Designing a nanobody against a Haemophilus JetD domain protein

The target is the Wadjet protein JetD C-terminal domain-containing protein from Haemophilus: MLGAGYGWQALAEAKWLNQCEIYYWGNLDTHGFAILDRLRRHFPHTISFLMDEETLLNYPYFWSKESKPKIENLTLLTEDELQLYLALQYHQFGKNVRLEQEFIPFSVVKSAIEKMTNSKNQEKK

The starting nanobody, numbered sequentially rather than by an antibody scheme, is: EVQLVESGGGLVQAGESLRLSCAASGSVSNIVLMGWYRQPPGKQREGVAAIFRNGRLLYAESVKGRFAISKANAKNTVYLQMNSLRPEDTAVYYCKVDTRRADYWGQGTQVTVSS

Modelled complex:
């Protein structure tokens, strides 16, 4: 590989990341989905995990309030992600409810990552 | 472009009902969700109720059981039936339409609930 200065480094890094599986885990709040949307502008194959309605509903004790929620239109969310983003905006679970990623137990995170890698390697009959 | 026509606001006493309507026209084929926000005096806008194209309903916790959203699909019109109104429901109510590309807002209609 031939390169020249910092310009080719940025291009090589972008190209390398486009060849990788990319998983995103952020806060379950409107800002977390906005970040996911921006990330997908660069890496359309990004997959979110533990950012679904089930995860939100499993940890109500750890819910907190999001300051200045986003109301912008997000165009790169999946249907399930968009439904949860909009549900947060409409206060379906309470006003400005959020679940910060740091309150999800590590064992749950580890299991979710294992399921994603095992599901990808599963043969389909 | 989507154009929105709202109607149905007004002054009522606590415990009474109002029905809001919002008709969408223009480029309506890409609508994902139609619904209502409200802005109480001195506060930020907040979501109230919405209906997805697939029929899923969203209700703010504060209005669940009292408000009902419905849609006349042939007219791209949503209705918000507001029952058992309380003074804290006083707000400017905005119709909002979401597409995959953009959102659109109505001009708002005042709802005032006196005690």
């Amino acid at each position: 590989m031939l390169g020249a200065g910092y310009g080719w480094q940025a291009l090589a890094e972008a190209k390398w990341l486009n060849q990788c599986e990319i998983y995103y885990w952020g806060n379950l709040d409107t800002h977390g989905f906005a970040i996911l949307d921006r990330l997908r502008r660069h890496f359309p194959h990004t997959i979110s995990f533990l950012m679904d309605e089930e995860t939100l509903l499993n940890y109500p004790y750890f819910w907190s309030k999001e300051s200045k929620p986003k109301i912008e239109n997000l165009t790169l969310l999946t249907e399930d992600e968009l439904q949860l983003y909009l549900a947060l905006q409409y206060h379906q679970f309470g006003k400005n409810v959020r679940l910060e990623q740091e309150f999800i137990p590590f064992s749950v995170v580890k299991s979710a990552i294992e399921k994603m890698t095992n599901s990808k390697n599963q043969e389909k009959k | 472009e989507v154009q929105l026509v709202e109607s149905g606001g007004g002054l009522v006493q606590a415990g009474e009902s109002l029905r809001l309507s919002c008709a969408a026209s223009g480029s309506v084929s890409n609508i994902v969700l139609m619904g209502w926000y409200r802005q109480p005096p001195g506060k930020q806008r907040e979501g109230v109720a919405a209906i997805f194209r697939n029929g899923r309903l969203l209700y703010a916790e504060s209005v669940k059981g009292r408000f009902a959203i419905s849609k006349a699909n042939a007219k791209n019109t949503v209705y918000l039936q507001m029952n058992s109104l309380r003074p804290e429901d006083t707000a400017v109510y905005y119709c909002k339409v979401d597409t995959r590309r953009a959102d659109y807002w109505g001009q708002g209609t005042q709802v005032t609930v006196s005690s």

All structures and binding changes here are computer predictions, not measurements.

Problem: The binder's Y59, in CDR2, only grazes target Y90, H91 and Q92. What would you expect Y59→Q to do to binding, if anything?

Solution: Probably strengthen it greatly, and this candidate becomes the incumbent, the design to beat. Q59 makes a backbone hydrogen bond to target Q92, and binder E61 now meets target G94. A slimmer, flexible side chain may help this stretch settle against the target's loop.

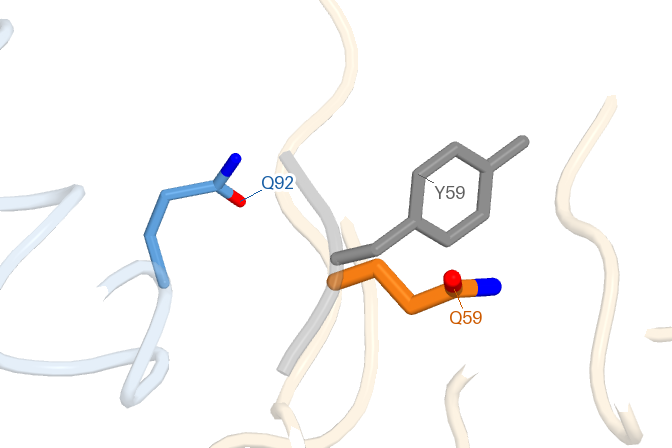
Y59→Q beside target Q92, with the old side chain gray, the new one orange and target residues blue. In every panel, a dashed line is a polar contact in that particular model; the text goes by what most predictions agree on, which may be fewer bonds.

Problem: The binder's F52, in CDR2, rests against Q83 and L86 on a target helix. Is the F52→L variant predicted to be the better binder?

Solution: No, it is predicted worse, so F52 stays. Leucine reaches both residues, but binder R100 loses touch with target L82. The broader ring may support the surrounding fit better in this design.

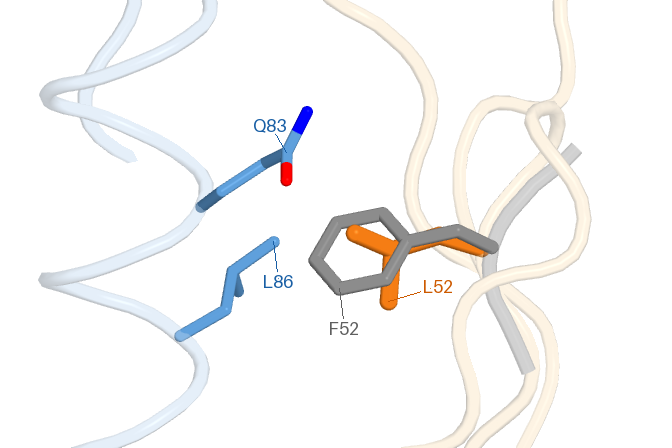
F52→L with target Q83 and L86.

Problem: Binder F52 still lies against target Q83 and L86. If F52→Y were adopted, would it be worth keeping?

Solution: No, predicted binding declines. Tyrosine retains only L86. The binder gains framework contacts but loses the R56 salt bridge to target E53 and the Q59 bond to target Q92. Accommodating the added hydroxyl may displace CDR2.

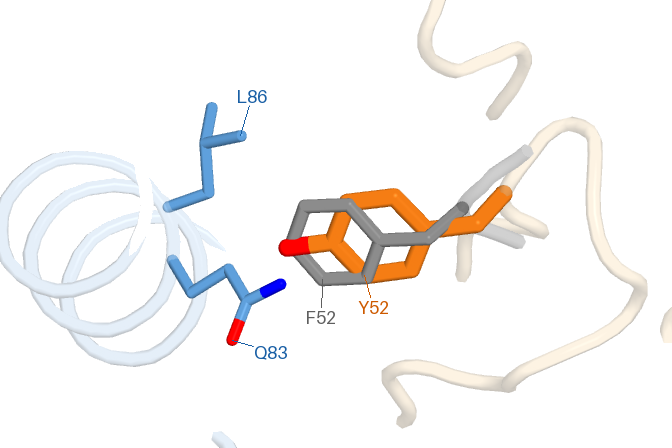
F52→Y with target Q83 and L86.

Problem: The binder's R56, in CDR2, forms a salt bridge with target E53 and a hydrogen bond with target Q83. Is this binder improved by R56→T?

Solution: It appears not; predicted binding worsens sharply, and R56 stays. Threonine makes no lasting target contact. Binder E46 and G47 gain contacts, while binder K43 nears the like-charged target K95. Losing arginine's reach and charge may matter at this stage, though threonine's branched shape could also be responsible.

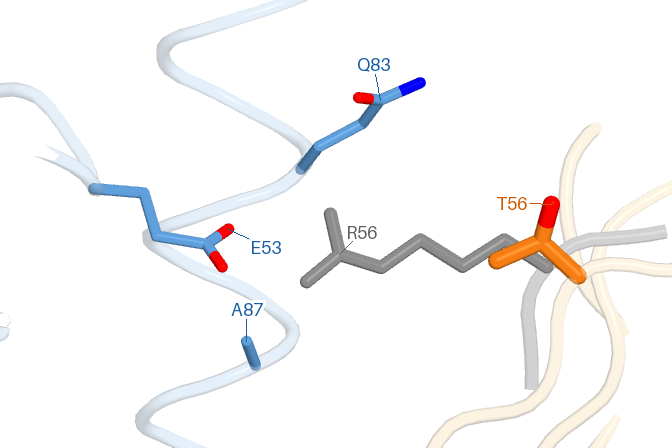
R56→T with target E53, Q83 and A87.

Problem: The binder's A50, in CDR2, presses against target Y90. Does the A50→G variant bind less well than the incumbent?

Solution: No, it is predicted to bind better and becomes the incumbent. Glycine only brushes Y90, while binder E46 meets target H91 and binder G47 forms a backbone-to-backbone hydrogen bond with target Q89. Both contacts also appear in the F52→Y and R56→T candidates, so they cannot be the whole explanation. Removing the methyl group may give the Y90 ring room to settle.

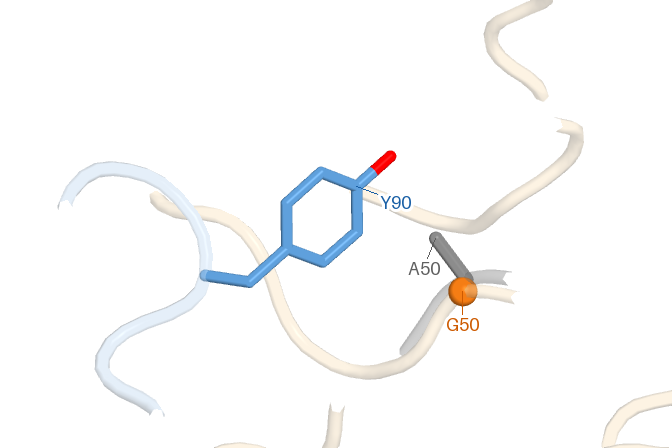
A50→G with target Y90.

Problem: The binder's D98, in CDR3, lightly touches target N73, L86 and Y90. After D98→I, how well does this binder bind?

Solution: Probably about as well as before, so D98 stays. Isoleucine nestles against target L86, but binder L33 loses that same partner, and binder Q59 and R100 also give up contacts. The new hydrophobic packing seems to replace existing interactions rather than add to them.

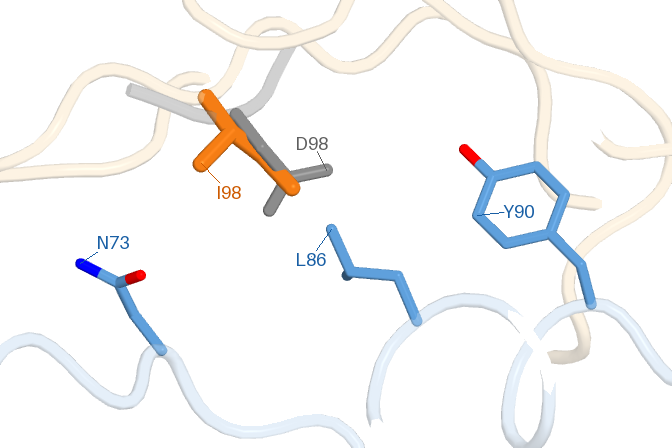
D98→I with target N73, L86 and Y90.

Problem: Binder Q59 bonds through its backbone to target Q92. What would you expect the reversal Q59→Y to do to binding?

Solution: Probably weaken it, so Q59 stays. Tyrosine makes the backbone bond too, which means that bond alone cannot explain glutamine's advantage. Binder K64 gains a bond to target Q92, but binder Y37 and L58 lose target I71 and L86, respectively. The ring may disturb how the wider surface fits.

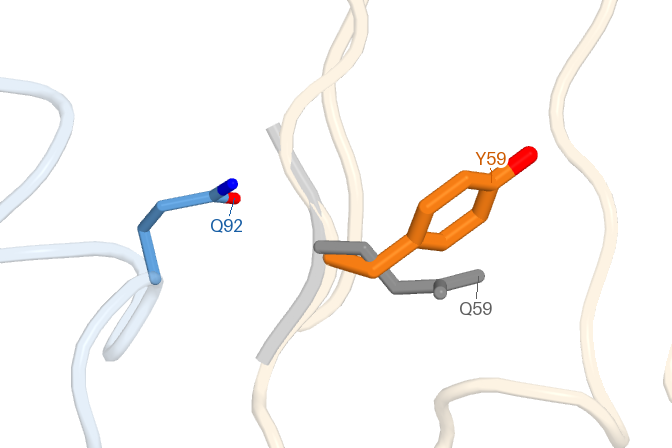
Q59→Y with target Q92.

Problem: The binder's G35, in CDR1, makes faint contact with target Y90. Is the G35→L variant predicted to be the better binder?

Solution: No, it is predicted far worse and is dropped. No reliable binding arrangement emerges, so there are no new contacts to interpret. Leucine plausibly takes up space that target Y90 needs.

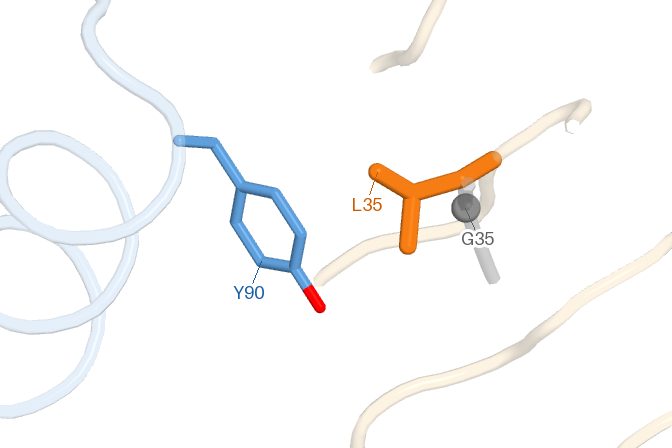
G35→L with target Y90.

Problem: Binder F52 still contacts target Q83 and L86, but the incumbent now carries G50. If F52→L were adopted here, would it be worth keeping?

Solution: Not especially; predicted binding barely changes, and F52 stays. Leucine retains only Q83, while binder R56 loses its bond to that residue and binder Y37 leaves target I71. The contacts do not explain why the earlier penalty disappears, but the same mutation can evidently fare differently in another background.

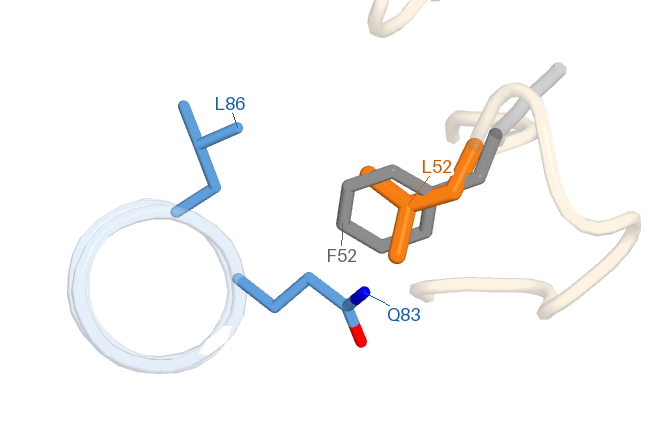
F52→L in the G50 background, with target Q83 and L86.

Problem: The binder's R101, in CDR3, skims target N73 and T75. Is this binder improved by R101→K?

Solution: It appears not; predicted binding is about the same, and R101 stays. Lysine skims the same pair, though binder Y37 loses target I71. Exchanging long, positive side chains probably matters little at such a loose contact.

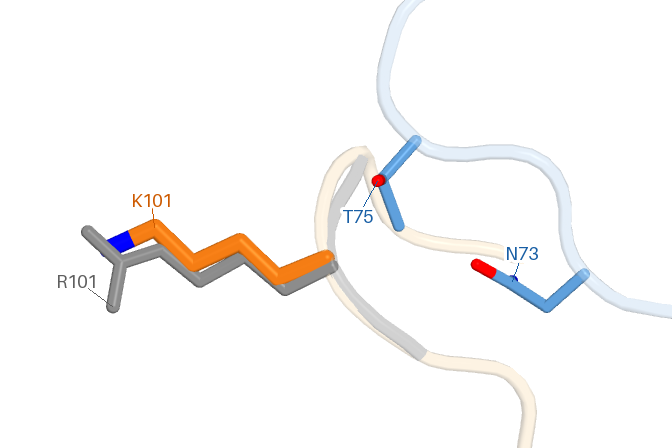
R101→K with target N73 and T75.

Problem: The binder's L33, in CDR1, lies against target L86 and Y90. Does the L33→I variant bind less well than the incumbent?

Solution: No, it is predicted to bind better and becomes the incumbent. Isoleucine keeps both partners. Binder K96 gains a hydrogen bond to the backbone of target I71, and binder D98 gains one to target N73. Branching closer to the backbone may suit this hydrophobic patch and help neighboring CDR3 settle.

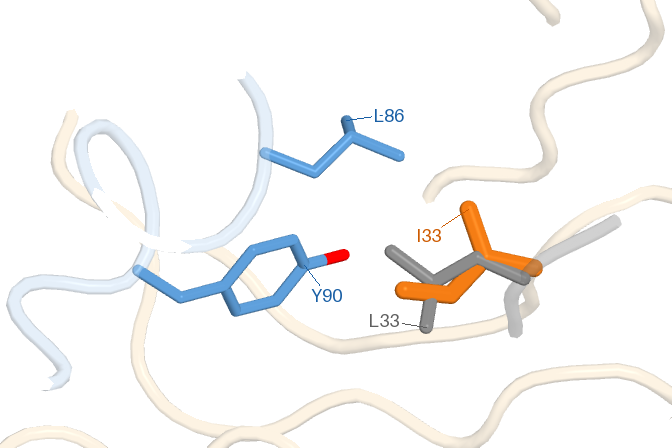
L33→I with target L86 and Y90.

Problem: Binder G35 remains at the edge of contact with target Y90. After G35→D, how well does this binder bind?

Solution: Probably far less well, so G35 stays. Aspartate hydrogen-bonds to Y90, but the binder shifts position. Despite a new salt bridge between binder R53 and target E79, binder I33 and Y37 both lose Y90. Since oily and charged replacements both fare badly, the likely need here is empty space.

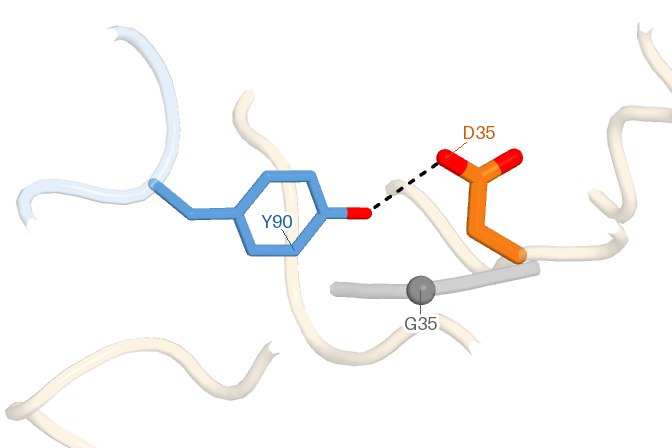
G35→D with target Y90.

Problem: Binder I33 sits against target L86 and Y90. What would you expect I33→Y to do to binding?

Solution: Probably weaken it greatly, so I33 stays. Tyrosine keeps Y90 but loses L86. Binder R53 pairs with target E79, while framework residues R45 and E46 part from target I71 and H91. The ring may be too large for a site that suits compact aliphatic side chains.

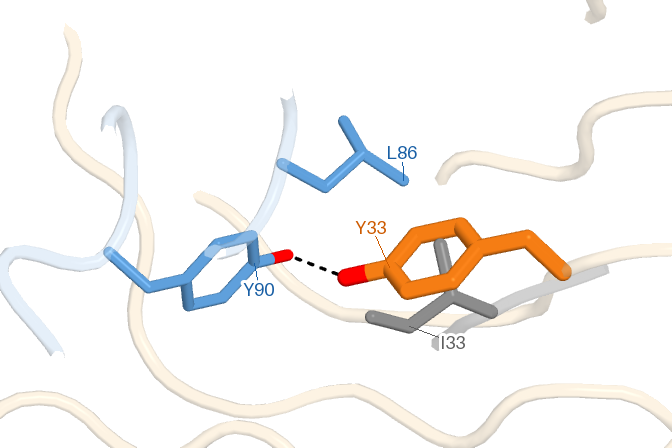
I33→Y with target L86 and Y90.

Problem: The binder's T99, in CDR3, makes a backbone hydrogen bond to target N73. Is the T99→I variant predicted to be the better binder?

Solution: No, it is predicted comparable, and T99 stays. Isoleucine has no persistent target contact, and binder K96, D98 and R100 lose hydrogen bonds, while the backbone of binder R101 picks up target N73. The loop may have several similarly good ways to meet the target.

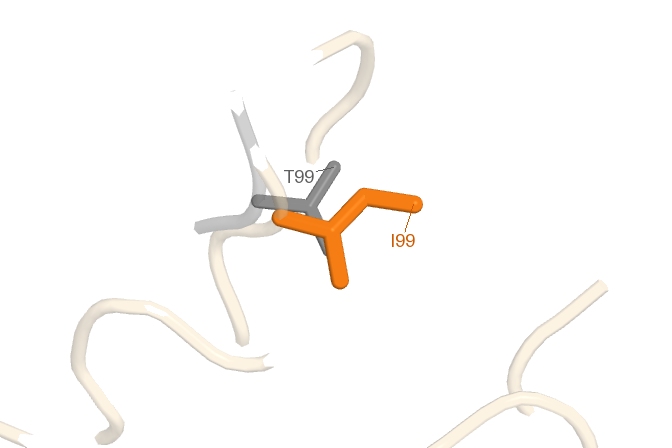
T99→I, with no target residue close enough to be drawn.

Problem: The binder's A102, in CDR3, also bonds through its backbone to target N73. If A102→K were adopted, would it be worth keeping?

Solution: Not especially; predicted binding hardly moves, and A102 stays. Lysine preserves the bond and adds no contact, probably because its side chain finds no partner.

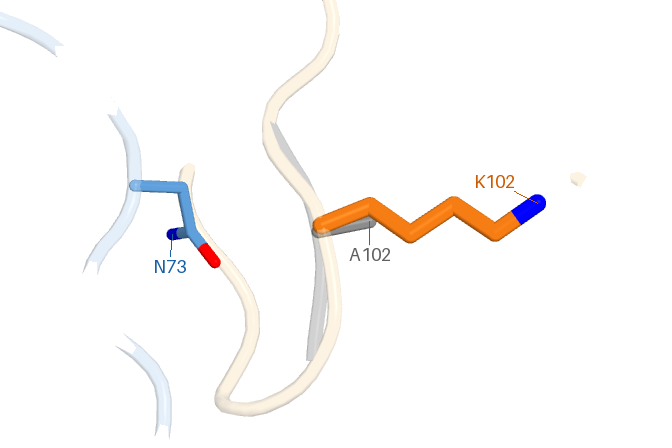
A102→K with target N73.

Problem: Binder A102 still offers its backbone to target N73. Is this binder improved by A102→D?

Solution: It appears not; predicted binding is much the same, so alanine remains. The backbone bond survives again. Tolerance of both charges suggests that the main chain does the work here.

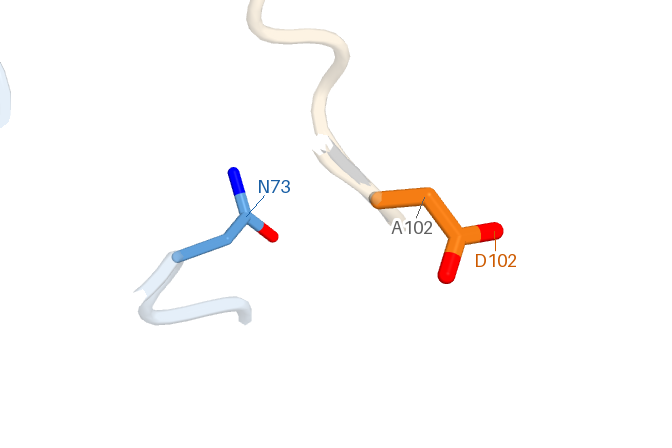
A102→D with target N73.

Problem: Binder R56 still pairs with target E53 and hydrogen-bonds to target Q83. Does the R56→S variant bind less well than the incumbent?

Solution: No, it is predicted to bind about as well, though R56 is retained. Serine loses both interactions, just as threonine did, so the contacts do not explain the different outcomes. The design, now carrying G50 and I33, may depend less on arginine, or unbranched serine may be easier to accommodate. These candidates cannot separate the two possibilities.

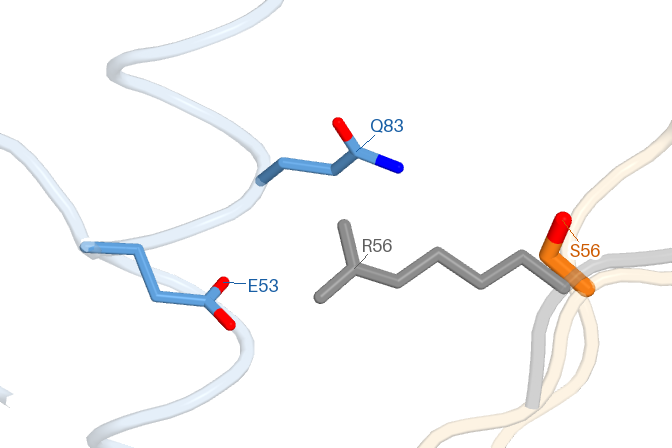
R56→S with target E53 and Q83.

Problem: Binder G50 makes only slight contact with target Y90. After the reversal G50→A, how well does this binder bind?

Solution: Probably less well, so G50 stays. Alanine presses on Y90 again, and binder I33 loses its contact with that residue. A new salt bridge between binder E46 and target K95 does not compensate. This supports the idea that the methyl group crowds the ring.

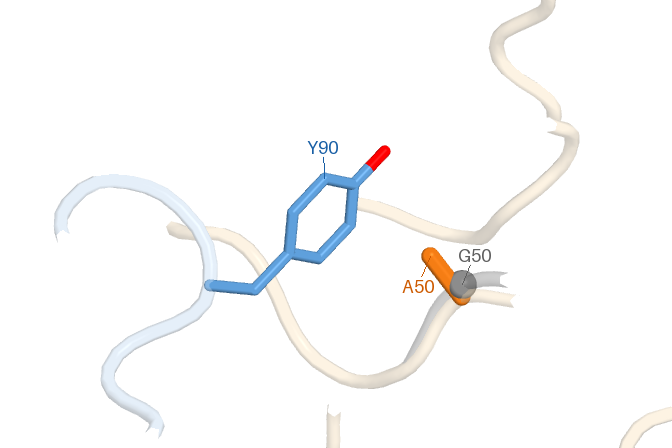
G50→A with target Y90.

Problem: Binder D98 now hydrogen-bonds to target N73. What would you expect D98→T to do to binding?

Solution: Probably almost nothing, and D98 stays. Threonine merely brushes N73, and binder T99 and A102 lose their bonds to it, but binder D103 gains one. Binder K96 switches from target I71 to Q89. Once more, CDR3 seems to trade one set of bonds for another.

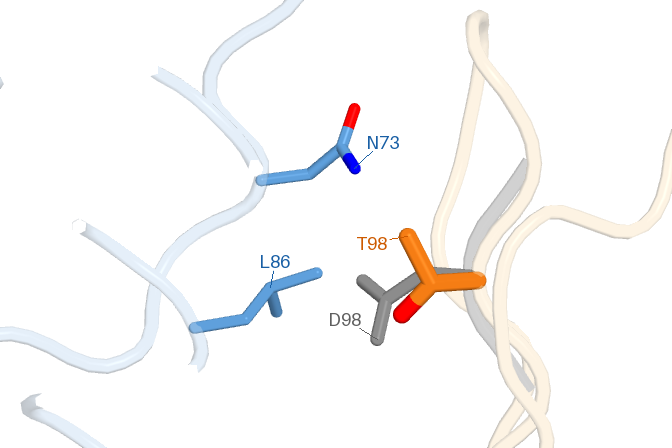
D98→T with target N73 and L86.

The best design overall carries L33→I + A50→G + Y59→Q and is predicted to bind far better than the start, with a confidently modelled interface: EVQLVESGGGLVQAGESLRLSCAASGSVSNIVIMGWYRQPPGKQREGVAGIFRNGRLLQAESVKGRFAISKANAKNTVYLQMNSLRPEDTAVYYCKVDTRRADYWGQGTQVTVSS

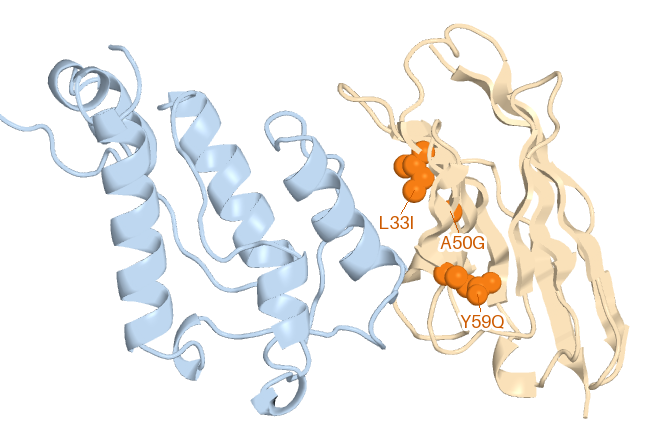
The final complex, with the target pale blue, the binder pale orange and side chains that differ from the start as orange spheres.

The predictions favor a binder that surrounds target L86 and Y90 with hydrophobic side chains while leaving Y90 room. Binder I33 and L58 contact both, F52 covers L86, and Y37 meets Y90. Position 33 does best with isoleucine, and positions 35 and 50 with glycine. Phenylalanine is the safest choice at 52. Glutamine is favored over tyrosine at 59, within a stretch whose backbone bonds to target Y90, H91 and Q92.

Around this core, binder Y37, R45 and W105 cover target I71, and CDR3 meets the loop around target N73, tolerating every substitution tried at 98, 99, 101 and 102 without a predicted gain. Arginine at 56 complements target E53, although serine is tolerated in the final background. The predictions argue against tyrosine at 33 or 52, against threonine at 56 in the one background tested, and above all against crowding target Y90, even in exchange for a new hydrogen bond or salt bridge.